The target is a DUF3277 family protein from Burkholderiales, and the sequence used may be a single domain of it. The binder is a nanobody. Both chains are numbered sequentially, so nanobody positions do not follow an antibody numbering scheme.

Target sequence: MSDFLNFDDTYTKTALVLGVTATNFKTDDGKQIDQAKVTIYAELSGEMAVGGTGTQLLWGTSANAINLKNSGKQFPAMVELKVRKGARGLGKEAEEIVEFKYLQAARVVPVEPAKRAA

Starting nanobody: QVQLVESGGGLVQPGGSLRLSCAASGIIFSKYDAGWYRQAPGKQRELVARSFGNTITVYADSVKGRFTISRDNDKSTVYLQMNSLKPEDTAVYYCNISEKWTPGGPNYESWGQGTQVTVSS

Folding the sequences together gives this model.
């Protein structure tokens, strides 16, 4: 059953994390929803797009977000993420963060034009 | 297939300047984020500066105001202008390029070989 040992189902990526939030509640039918979500900067894509957006991935339970908040770490920040891949070619619906390694706080500015060209 | 060629490191006195260059080949450079990281002996690698496409730039607080990242997509090159250098800037500086992050998509990332910057009197 678990003999797909030659497939790597995770990858590591250094990302600009804008923030982390969490949800922890029980639905009307008794299902527990307990999750943390990480908001990651991504440039918008497509022929007509300019600029960027925040996209979210799950990161375990709300305990992860609470522990991060209690640590006092500042955001936005550069973070090394280990992400479990979704089904091949199916996009983000199956992807989740399995490791979150805070690297450093980051100051975000607009891209600086090349000054030497003047 | 991807090659990163770094240049511009060296020995400089405090207060001096250096300009690092990293030329990339084998990719469509404009589709990648590019940046500079550094690692001093006994320390973890840290971000120095990173250009996210043509939209935003991120700097470590320790270098803001002294270092400037820039990129030239026509030359497939990312630069780091380092001014007012201090002994604590001594490190191996690494060029990094990575695909713009998209969940479920390709996640290619590549590192240069590193170039030594030494700031010493």
């Amino acid at each position: 059953m678990s003999d797909f040992l030659n497939f790597d189902d995770t990858y590591t990526k250094t990302a600009l994390v804008l923030g982390v939030t969490a949800t922890n509640f029980k639905t009307d039918d008794g299902k527990q929803i307990d999750q943390a979500k990480v908001t990651i900067y991504a440039e918008l894509s497509g022929e007509m797009a300019v600029g960027g957006t925040g996209t979210q991935l799950l990161w375990g339970t709300s305990a992860n977000a609470i522990n991060l908040k209690n640590s006092g770490k500042q955001f936005p920040a550069m973070v090394e993420l280990k992400v479990r891949k979704g089904a091949r070619g199916l996009g983000k619906e199956a992807e989740e963060i399995v490791e979150f390694k805070y690297l450093q706080a980051a100051r975000v500015v607009p891209v600086e034009p090349a000054k030497r060209a003047a | 297939q991807v090659q990163l060629v770094e240049s511009g490191g060296g020995l400089v006195q405090p207060g001096g300047s250096l300009r690092l260059s990293c030329a990339a080949s084998g990719i469509i450079f404009s589709k990648y984020d590019a940046g500079w990281y550094r690692q001093a002996p006994g320390k973890q690698r840290e971000l120095v500066a990173r250009s996210f496409g043509n939209t935003i730039t991120v700097y470590a607080d320790s270098v803001k105001g002294r270092f400037t990242i820039s990129r030239d997509n026509d030359k497939s090159t990312v630069y780091l202008q380092m001014n007012s250098l201090k002994p604590e800037d001594t490190a191996v500086y690494y060029c990094n390029i990575s695909e713009k992050w998209t969940p479920g998509g390709p996640n290619y990332e590549s590192w240069g070989q590193g170039t030594q910057v030494t700031v010493s009197s």

The site is mostly β-strand. Its apolar part includes the target's Leu16, Tyr41, Met78, Ala106 and Val108, and charged residues sit around it: Lys13, Glu43, Glu95 and Arg107. In the starting model, the nanobody's CDR2 paired backbone to backbone with target residues 107, 109 and 111, while Phe52, Ile56 and Val58 covered apolar side chains. CDR3 lay near the target's Tyr11, Lys13 and Glu43, with Trp101 packed among Lys13, Ile40, Thr55 and Leu57. All structures and outcomes here are computed: they reflect how good an interface looks to a model, and no experiment stands behind them.

Each round was compared with the reference, meaning the best design up to that point.

The opening round combined p.Tyr59Met + p.Glu99Gln, in CDR2 and CDR3. The pair was predicted to be tolerated, and the reference stayed as it was. Tyr59 had paired through its backbone with the target's Arg107 and packed on Val109. Met59 kept the pairing but lost the packing. Gln99 kept the backbone hydrogen bond to Lys13, which does not depend directly on the side chain's charge.

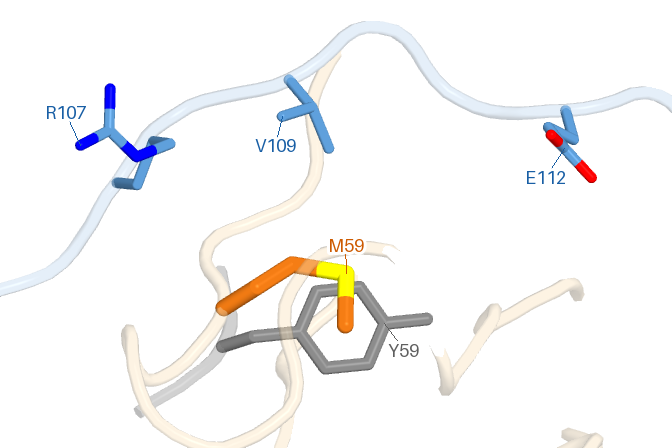
Close-up of p.Tyr59Met near the target's Arg107, Val109 and Glu112, with the old side chain in gray, the new one in orange and target residues in blue. These views use one predicted model apiece and draw its polar contacts as dashes; a bond that most other predictions lack is treated as absent in the text.

Next came p.Thr55Gln + p.Trp101Tyr, in CDR2 and CDR3. The calculation rated the pair level with the reference, which was kept. Gln55 held every contact of Thr55, including backbone pairing with the target's Val111. Tyr101 gave up Trp101's packing on Lys13 and Ile40, kept Thr55 and Leu57, and gained a hydrogen bond to Glu95. That polar contact may have offset the smaller aromatic surface.

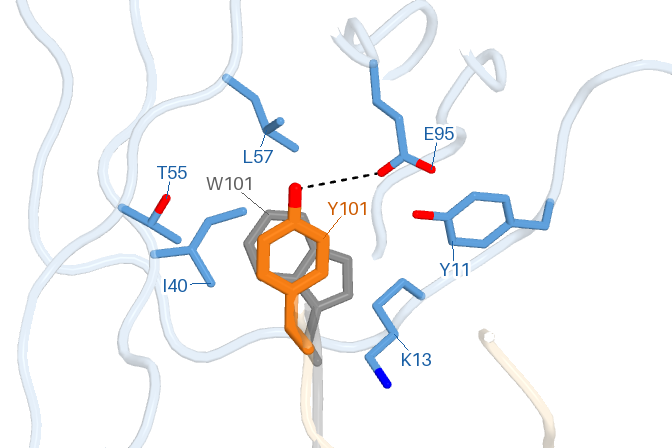
Close-up of p.Trp101Tyr with the target's Tyr11, Lys13, Ile40, Thr55, Leu57 and Glu95.

The following round made a single replacement in CDR3, p.Gly104Met. It was predicted to be advantageous, and Met104 was carried forward. Gly104 had made a backbone hydrogen bond to the target's Glu95; Met104 lost it and only grazed Tyr11, Lys13 and Glu95. Nearby, Trp101 gained packing on Ala15, and Thr102 and Gly105 gained backbone hydrogen bonds to Lys13 and Tyr11. The benefit therefore seems to lie in the loop around Met104 more than in its own contacts.

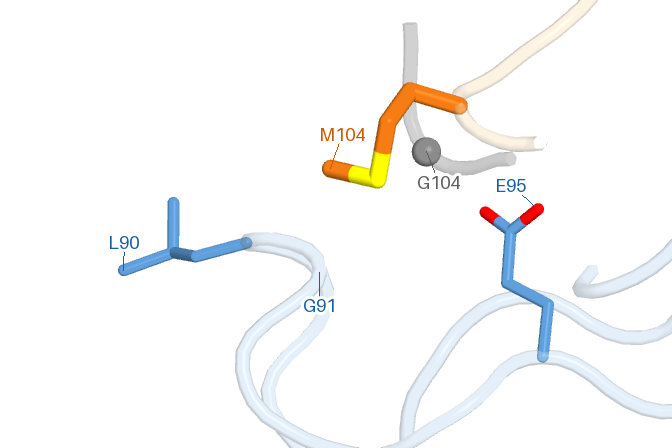
Close-up of p.Gly104Met near the target's Leu90, Gly91 and Glu95.

In CDR2, p.Gly53Asn + p.Asn54Leu was tried. It was expected to bind about as well as the reference, and neither replacement was kept. Asn53 stayed at the margin, near the target's Glu43 and Val111. Leu54 made a backbone hydrogen bond to Glu43 and packed on Arg116. Against those gains, Thr102 and Gly105 in CDR3 lost their backbone hydrogen bonds to Lys13 and Tyr11, which may explain the even result.

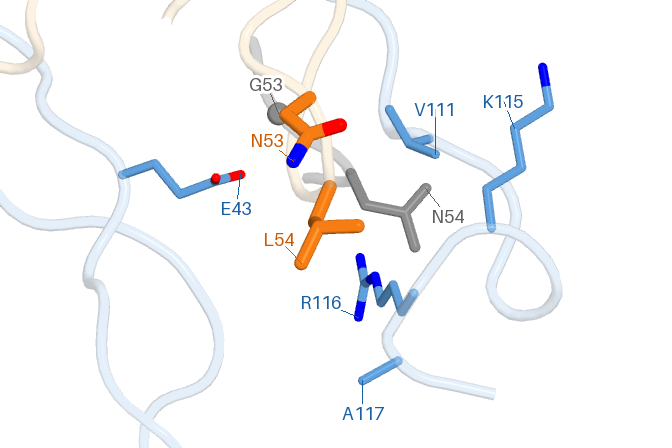
Close-up of p.Gly53Asn and p.Asn54Leu near the target's Glu43, Val111, Lys115, Arg116 and Ala117.

The next pair was p.Phe52Met + p.Asn107Asp, in CDR2 and CDR3. The calculation favored it, and both replacements joined the reference. Met52 kept Phe52's packing on the target's Leu16 and Tyr41 but not on Met78. Asn107 had only skirted Lys13, whereas Asp107 packed on it and formed a salt bridge. Opposite charges make Asp107 a plausible source of the gain, though the two replacements were never separated.

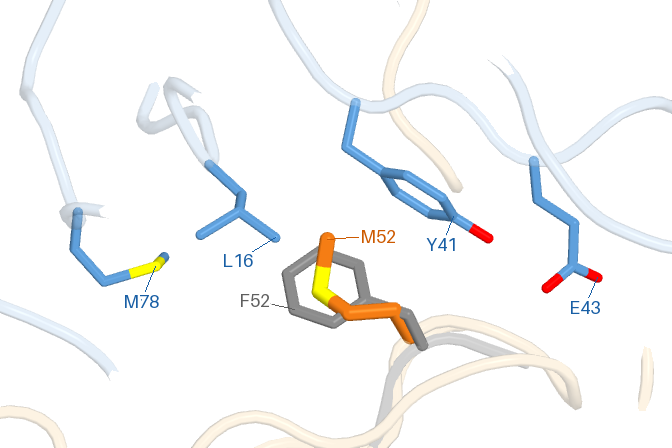
Close-up of p.Phe52Met with the target's Leu16, Tyr41, Glu43 and Met78.

A single CDR3 replacement followed, p.Gly105Ile. It was predicted to be damaging and was dropped. Gly105 had made backbone hydrogen bonds to the target's Tyr11 and Lys13; Ile105 made neither and was left with a slight touch on Tyr11. Trp101 gained packing on Leu81, but that did not compensate. The bulk of isoleucine probably does not suit this close backbone contact.

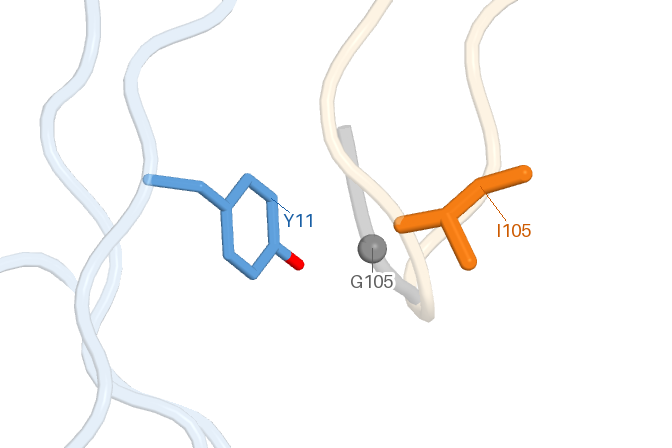
Close-up of p.Gly105Ile near the target's Tyr11.

One position group earlier in the same loop, p.Thr102Glu was tested. This was expected to be a weaker binder, and Thr102 stayed. Its backbone hydrogen bond to the target's Lys13 disappeared, and Glu102 formed no salt bridge with that lysine despite the opposite charge. Gly105 also lost its backbone hydrogen bonds, and Pro106 its packing on Tyr11. The likely cost was this wider loss of CDR3 contacts.

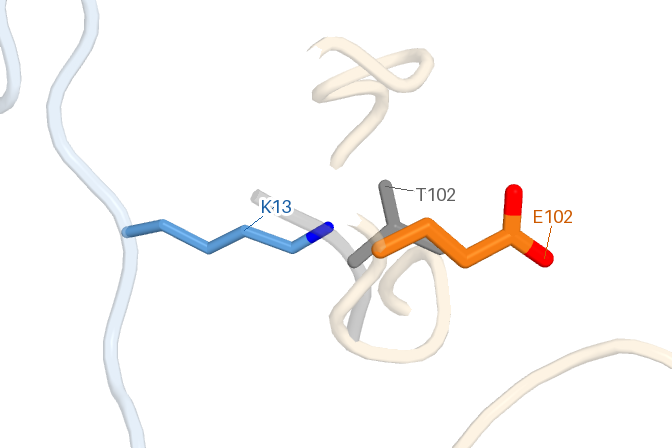
Close-up of p.Thr102Glu near the target's Lys13.

The next round paired p.Val58Ile in CDR2 with p.Glu109Gln in CDR3. The prediction was neutral, and the reference did not change. Val58 had packed on the target's Leu16 and Ala106; the larger Ile58 also reached Met78 and Val108. Glu109 had no steady contact, and Gln109 only brushed Thr14. Leu47 lost its packing on Met78, which may have cancelled part of the added apolar contact.

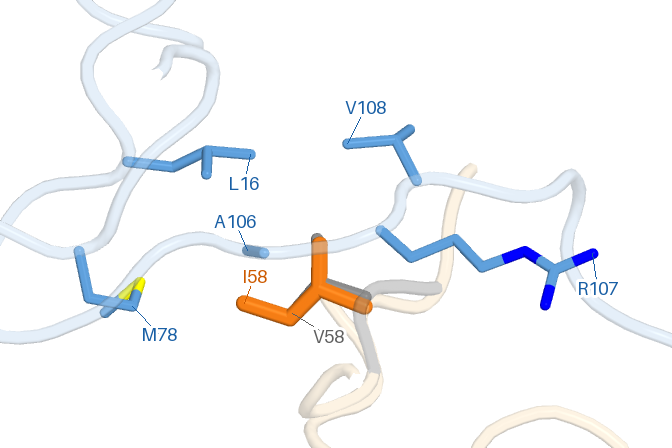
Close-up of p.Val58Ile with the target's Leu16, Met78, Ala106, Arg107 and Val108.

Position 102 was revisited with p.Thr102Ile. The replacement was disfavored by the calculation, so Thr102 remained. As with glutamate, the backbone hydrogen bond to the target's Lys13 was lost, and Ile102 barely met that residue. Lys100 also stopped packing on Glu43. An apolar side chain beside a charged lysine offers little in return, which probably contributed.

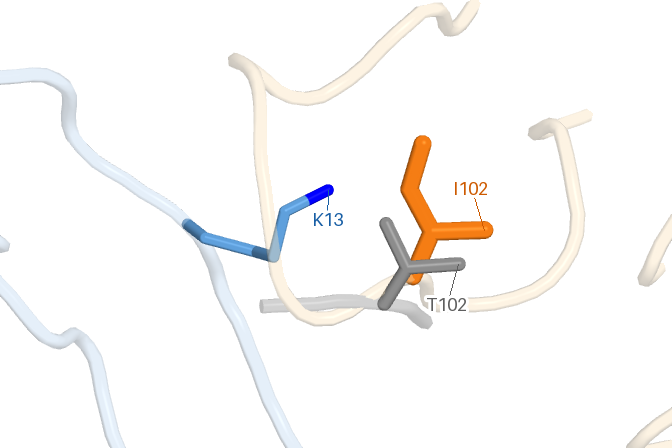
Close-up of p.Thr102Ile near the target's Lys13.

The CDR2 replacement p.Val58Ile then returned, now with p.Ser98Ala in CDR3. Together they were predicted to be helpful, and both were carried forward. Ile58 again packed on the target's Leu16, Met78, Ala106 and Val108, and Thr55 gained packing on Glu43. Position 98 had no steady target contact before or after. Because Ile58 with Gln109 had shown no gain, the contacts do not reveal how much each replacement contributed here.

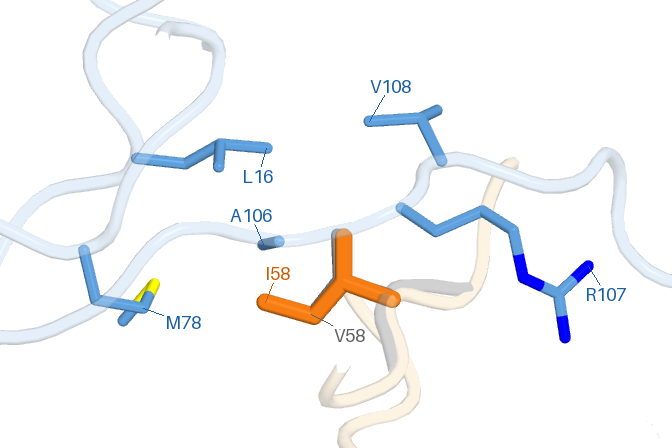
Close-up of p.Val58Ile, from the round with p.Ser98Ala, near the target's Leu16, Met78, Ala106, Arg107 and Val108.

Back in CDR2, p.Thr55Ser was predicted to be harmless, neither gaining nor losing noticeably, and the reference kept Thr55. Serine preserved the hydrogen bonds to the target's Glu43, the packing on Gly51 and the backbone pairing with Val111. Only the packing on Glu43 went, consistent with the loss of one small methyl group.

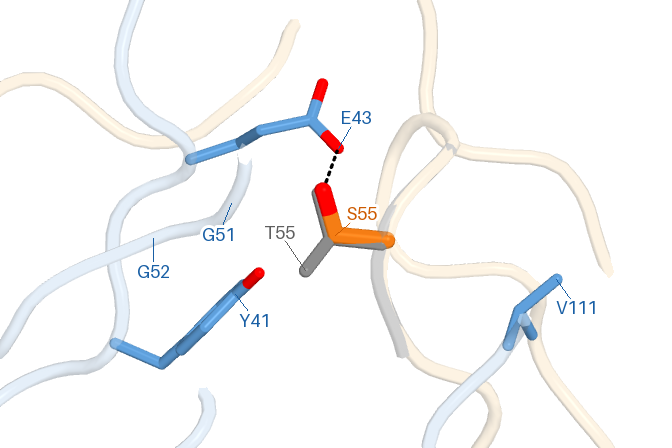
Close-up of p.Thr55Ser near the target's Tyr41, Glu43, Gly51, Gly52 and Val111.

The round on p.Pro106Phe, near the end of CDR3's contact region, gave an expected weaker binder, and Pro106 was retained. Proline had packed on the target's Tyr11. Phe106 found no steady contact, even though an aromatic residue might have been expected to suit a tyrosine. Thr102 and Gly105 also lost backbone hydrogen bonds to Lys13, so the larger ring probably fitted the loop poorly.

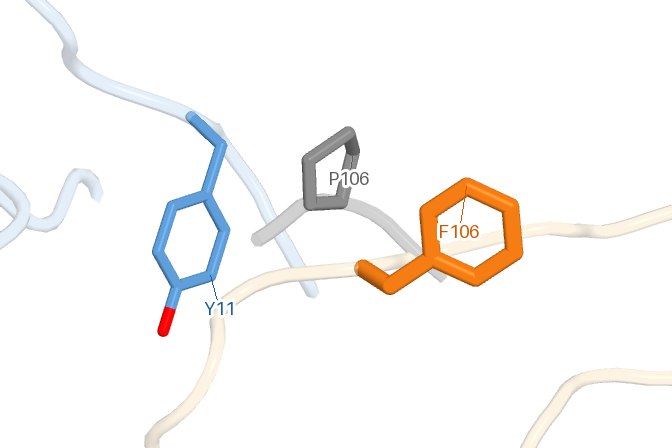
Close-up of p.Pro106Phe near the target's Tyr11.

Thr55 was next exchanged for a much larger residue, p.Thr55Trp. The calculation saw no real difference, and the reference stood. Trp55 lost both hydrogen bonds to the target's Glu43, yet still packed on Glu43 and Gly51 and added Val50 and Arg116. The pairing with Val111 survived. Extra packing surface may have balanced the lost polar contacts.

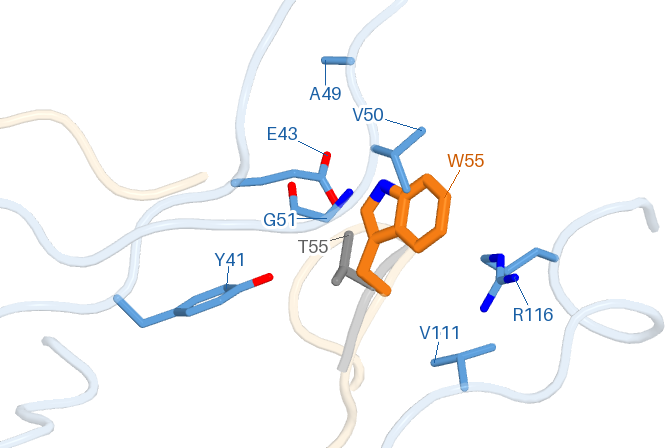
Close-up of p.Thr55Trp near the target's Tyr41, Glu43, Ala49, Val50, Gly51, Val111 and Arg116.

The combination p.Ile56Thr + p.Pro106Ile, in CDR2 and CDR3, was predicted to be severely damaging and was rejected. Ile56 had packed on the target's Tyr41 and Val108; Thr56 kept only Tyr41. Ile106 lost Pro106's packing on Tyr11. Asn54 and Thr55 also lost hydrogen bonds to Glu43. A smaller, more polar residue at an apolar spot is a likely contributor, but the shares cannot be divided.

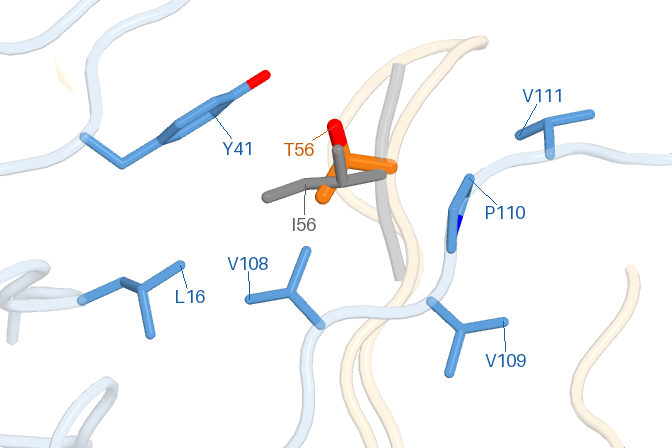
Close-up of p.Ile56Thr near the target's Leu16, Tyr41, Val108, Val109, Pro110 and Val111.

Then p.Tyr59His + p.Trp101Lys was tried, again spanning CDR2 and CDR3. It was expected to bind less well than the reference, which was kept. His59 retained the backbone pairing with the target's Arg107 but not the packing on Val109, the same change seen with Met59. Trp101 had packed on Lys13, Ala15, Ile40 and Leu57; Lys101 made no steady contact. Swapping a broad aromatic for a positive charge near Lys13 is the likelier problem, though it was not tested alone.

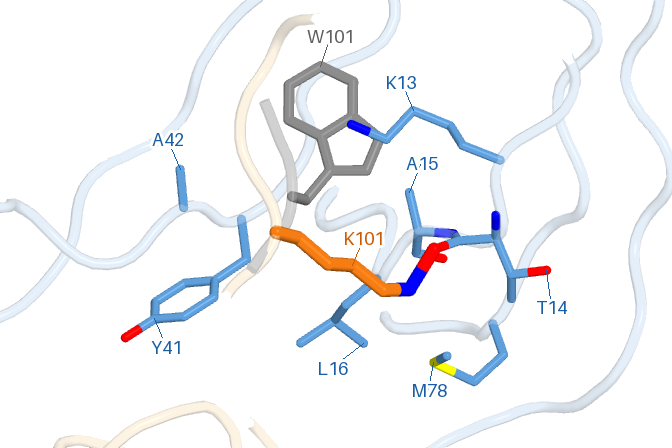
Close-up of p.Trp101Lys near the target's Lys13, Thr14, Ala15, Leu16, Tyr41, Ala42 and Met78.

Two CDR2 positions changed together in p.Ile56Gly + p.Ile58Phe. The pair was strongly disfavored, and both isoleucines stayed. They had packed on the target's Tyr41 and Val108, and on Leu16, Met78, Ala106 and Val108. The variant gave no reliable placement on the target, so its new contacts cannot be read. Removing the side chain at 56 presumably cost apolar contact, but Phe58 may also have contributed.

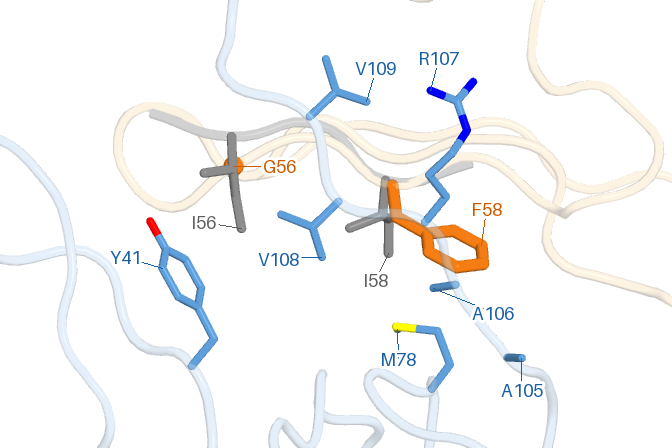
Close-up of p.Ile56Gly and p.Ile58Phe, laid onto the earlier design's pose, near the target's Tyr41, Met78, Ala105, Ala106, Arg107, Val108 and Val109.

Position 106 came up again as p.Pro106Arg, which was predicted to be harmful; proline remained. Arg106 gained a backbone hydrogen bond to the target's Lys13 but lost the packing on Tyr11, while Thr102 and Gly105 lost their own backbone hydrogen bonds to Lys13. Placing a positive charge close to that lysine probably did not help.

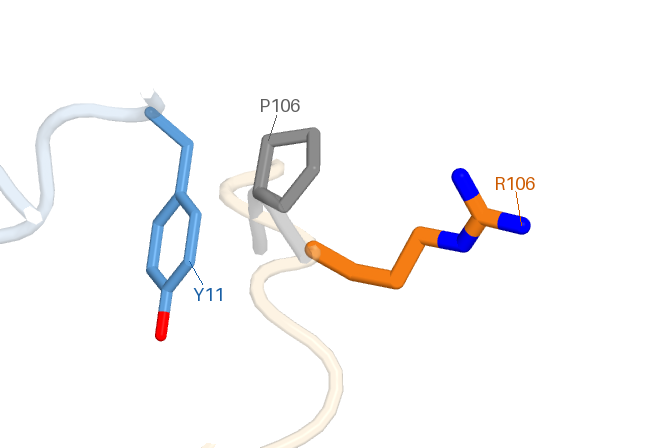
Close-up of p.Pro106Arg near the target's Tyr11.

The next pair was p.Ile56Trp + p.Lys100His, in CDR2 and CDR3. It was expected to be a far weaker binder and was not adopted. Trp56 kept Ile56's contacts with the target's Tyr41 and Val108 and added Val109 and Pro110, so lost contact at 56 is not the explanation. His100 still packed on Glu43 but lost Lys100's salt bridge, a plausible part of the cost.

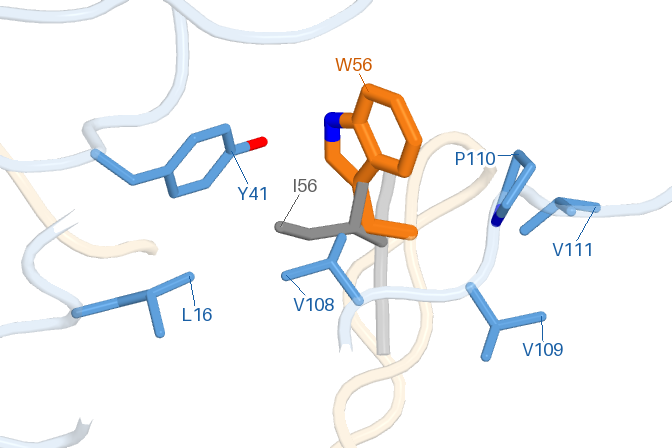
Close-up of p.Ile56Trp near the target's Leu16, Tyr41, Val108, Val109, Pro110 and Val111.

Finally, p.Gly53Phe + p.Pro103Leu altered CDR2 and CDR3. The calculation disfavored the pair heavily, and the reference was unchanged. Phe53 touched the target's Glu43 no more than Gly53 had. Leu103 packed on Thr55 but lost Pro103's backbone hydrogen bond to Tyr11. Met52 shifted its packing from Leu16 to Glu43, and Asn54 and Thr55 lost backbone hydrogen bonds to Glu43. Added bulk may have disturbed CDR2, but the two effects were not separated.

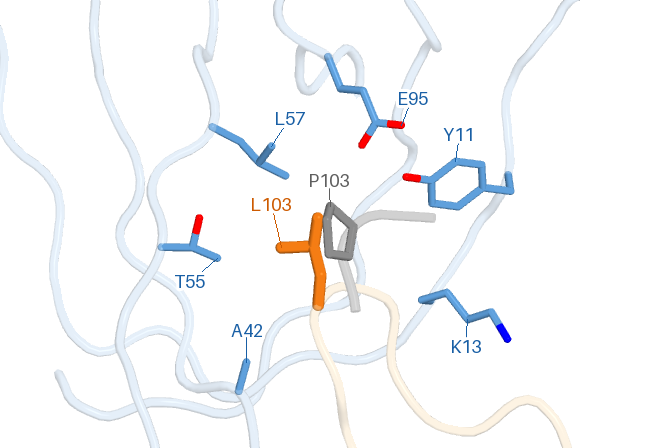
Close-up of p.Pro103Leu near the target's Tyr11, Lys13, Ala42, Thr55, Leu57 and Glu95.

The best design therefore carried p.Phe52Met + p.Val58Ile + p.Ser98Ala + p.Gly104Met + p.Asn107Asp, and was predicted to be a much stronger binder than the starting nanobody.

Final nanobody: QVQLVESGGGLVQPGGSLRLSCAASGIIFSKYDAGWYRQAPGKQRELVARSMGNTITIYADSVKGRFTISRDNDKSTVYLQMNSLKPEDTAVYYCNIAEKWTPMGPDYESWGQGTQVTVSS

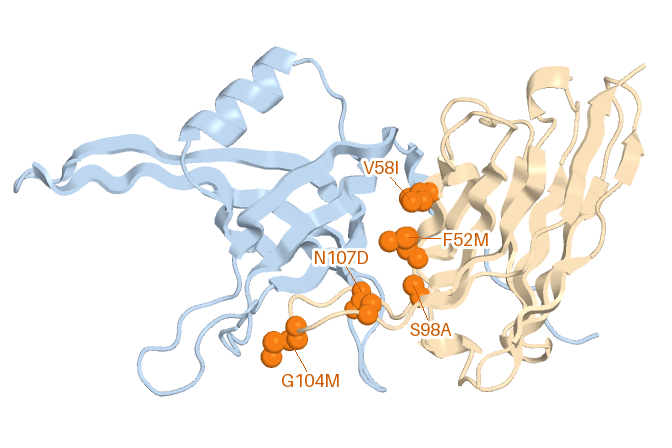
The whole final complex, with the target in pale blue, the nanobody in pale orange and the side chains that differ from the start as orange spheres.

Taken together, the predictions favored a binder that covered the target's apolar strands with CDR2 and held Tyr11, Lys13 and Glu43 with CDR3. Positions 52, 56 and 58 carried apolar side chains: Met52 and Ile58 both arrived in favorable pairs, and every change at Ile56 fell in a strongly unfavorable pair, so keeping isoleucine there was the cautious choice. Position 55 was permissive, since serine and tryptophan alone, and glutamine in a pair, kept the backbone pairing with Val111 at no clear predicted cost.

In CDR3, the predictions favored a broad aromatic at 101, where tyrosine was tolerated in a pair but lysine appeared in a damaging one. They also favored a negative charge at 107 facing Lys13, and the salt bridge from Lys100 to Glu43, although neither was tested alone. Thr102, Gly105 and Pro106 were best left alone: every single replacement there was unfavorable and came with lost backbone hydrogen bonds to Lys13. Met104 was the one replacement that helped by itself. What to avoid was bulk or charge in that tight stretch from 102 to 106, position 104 excepted for bulk, and added positive charge beside Lys13.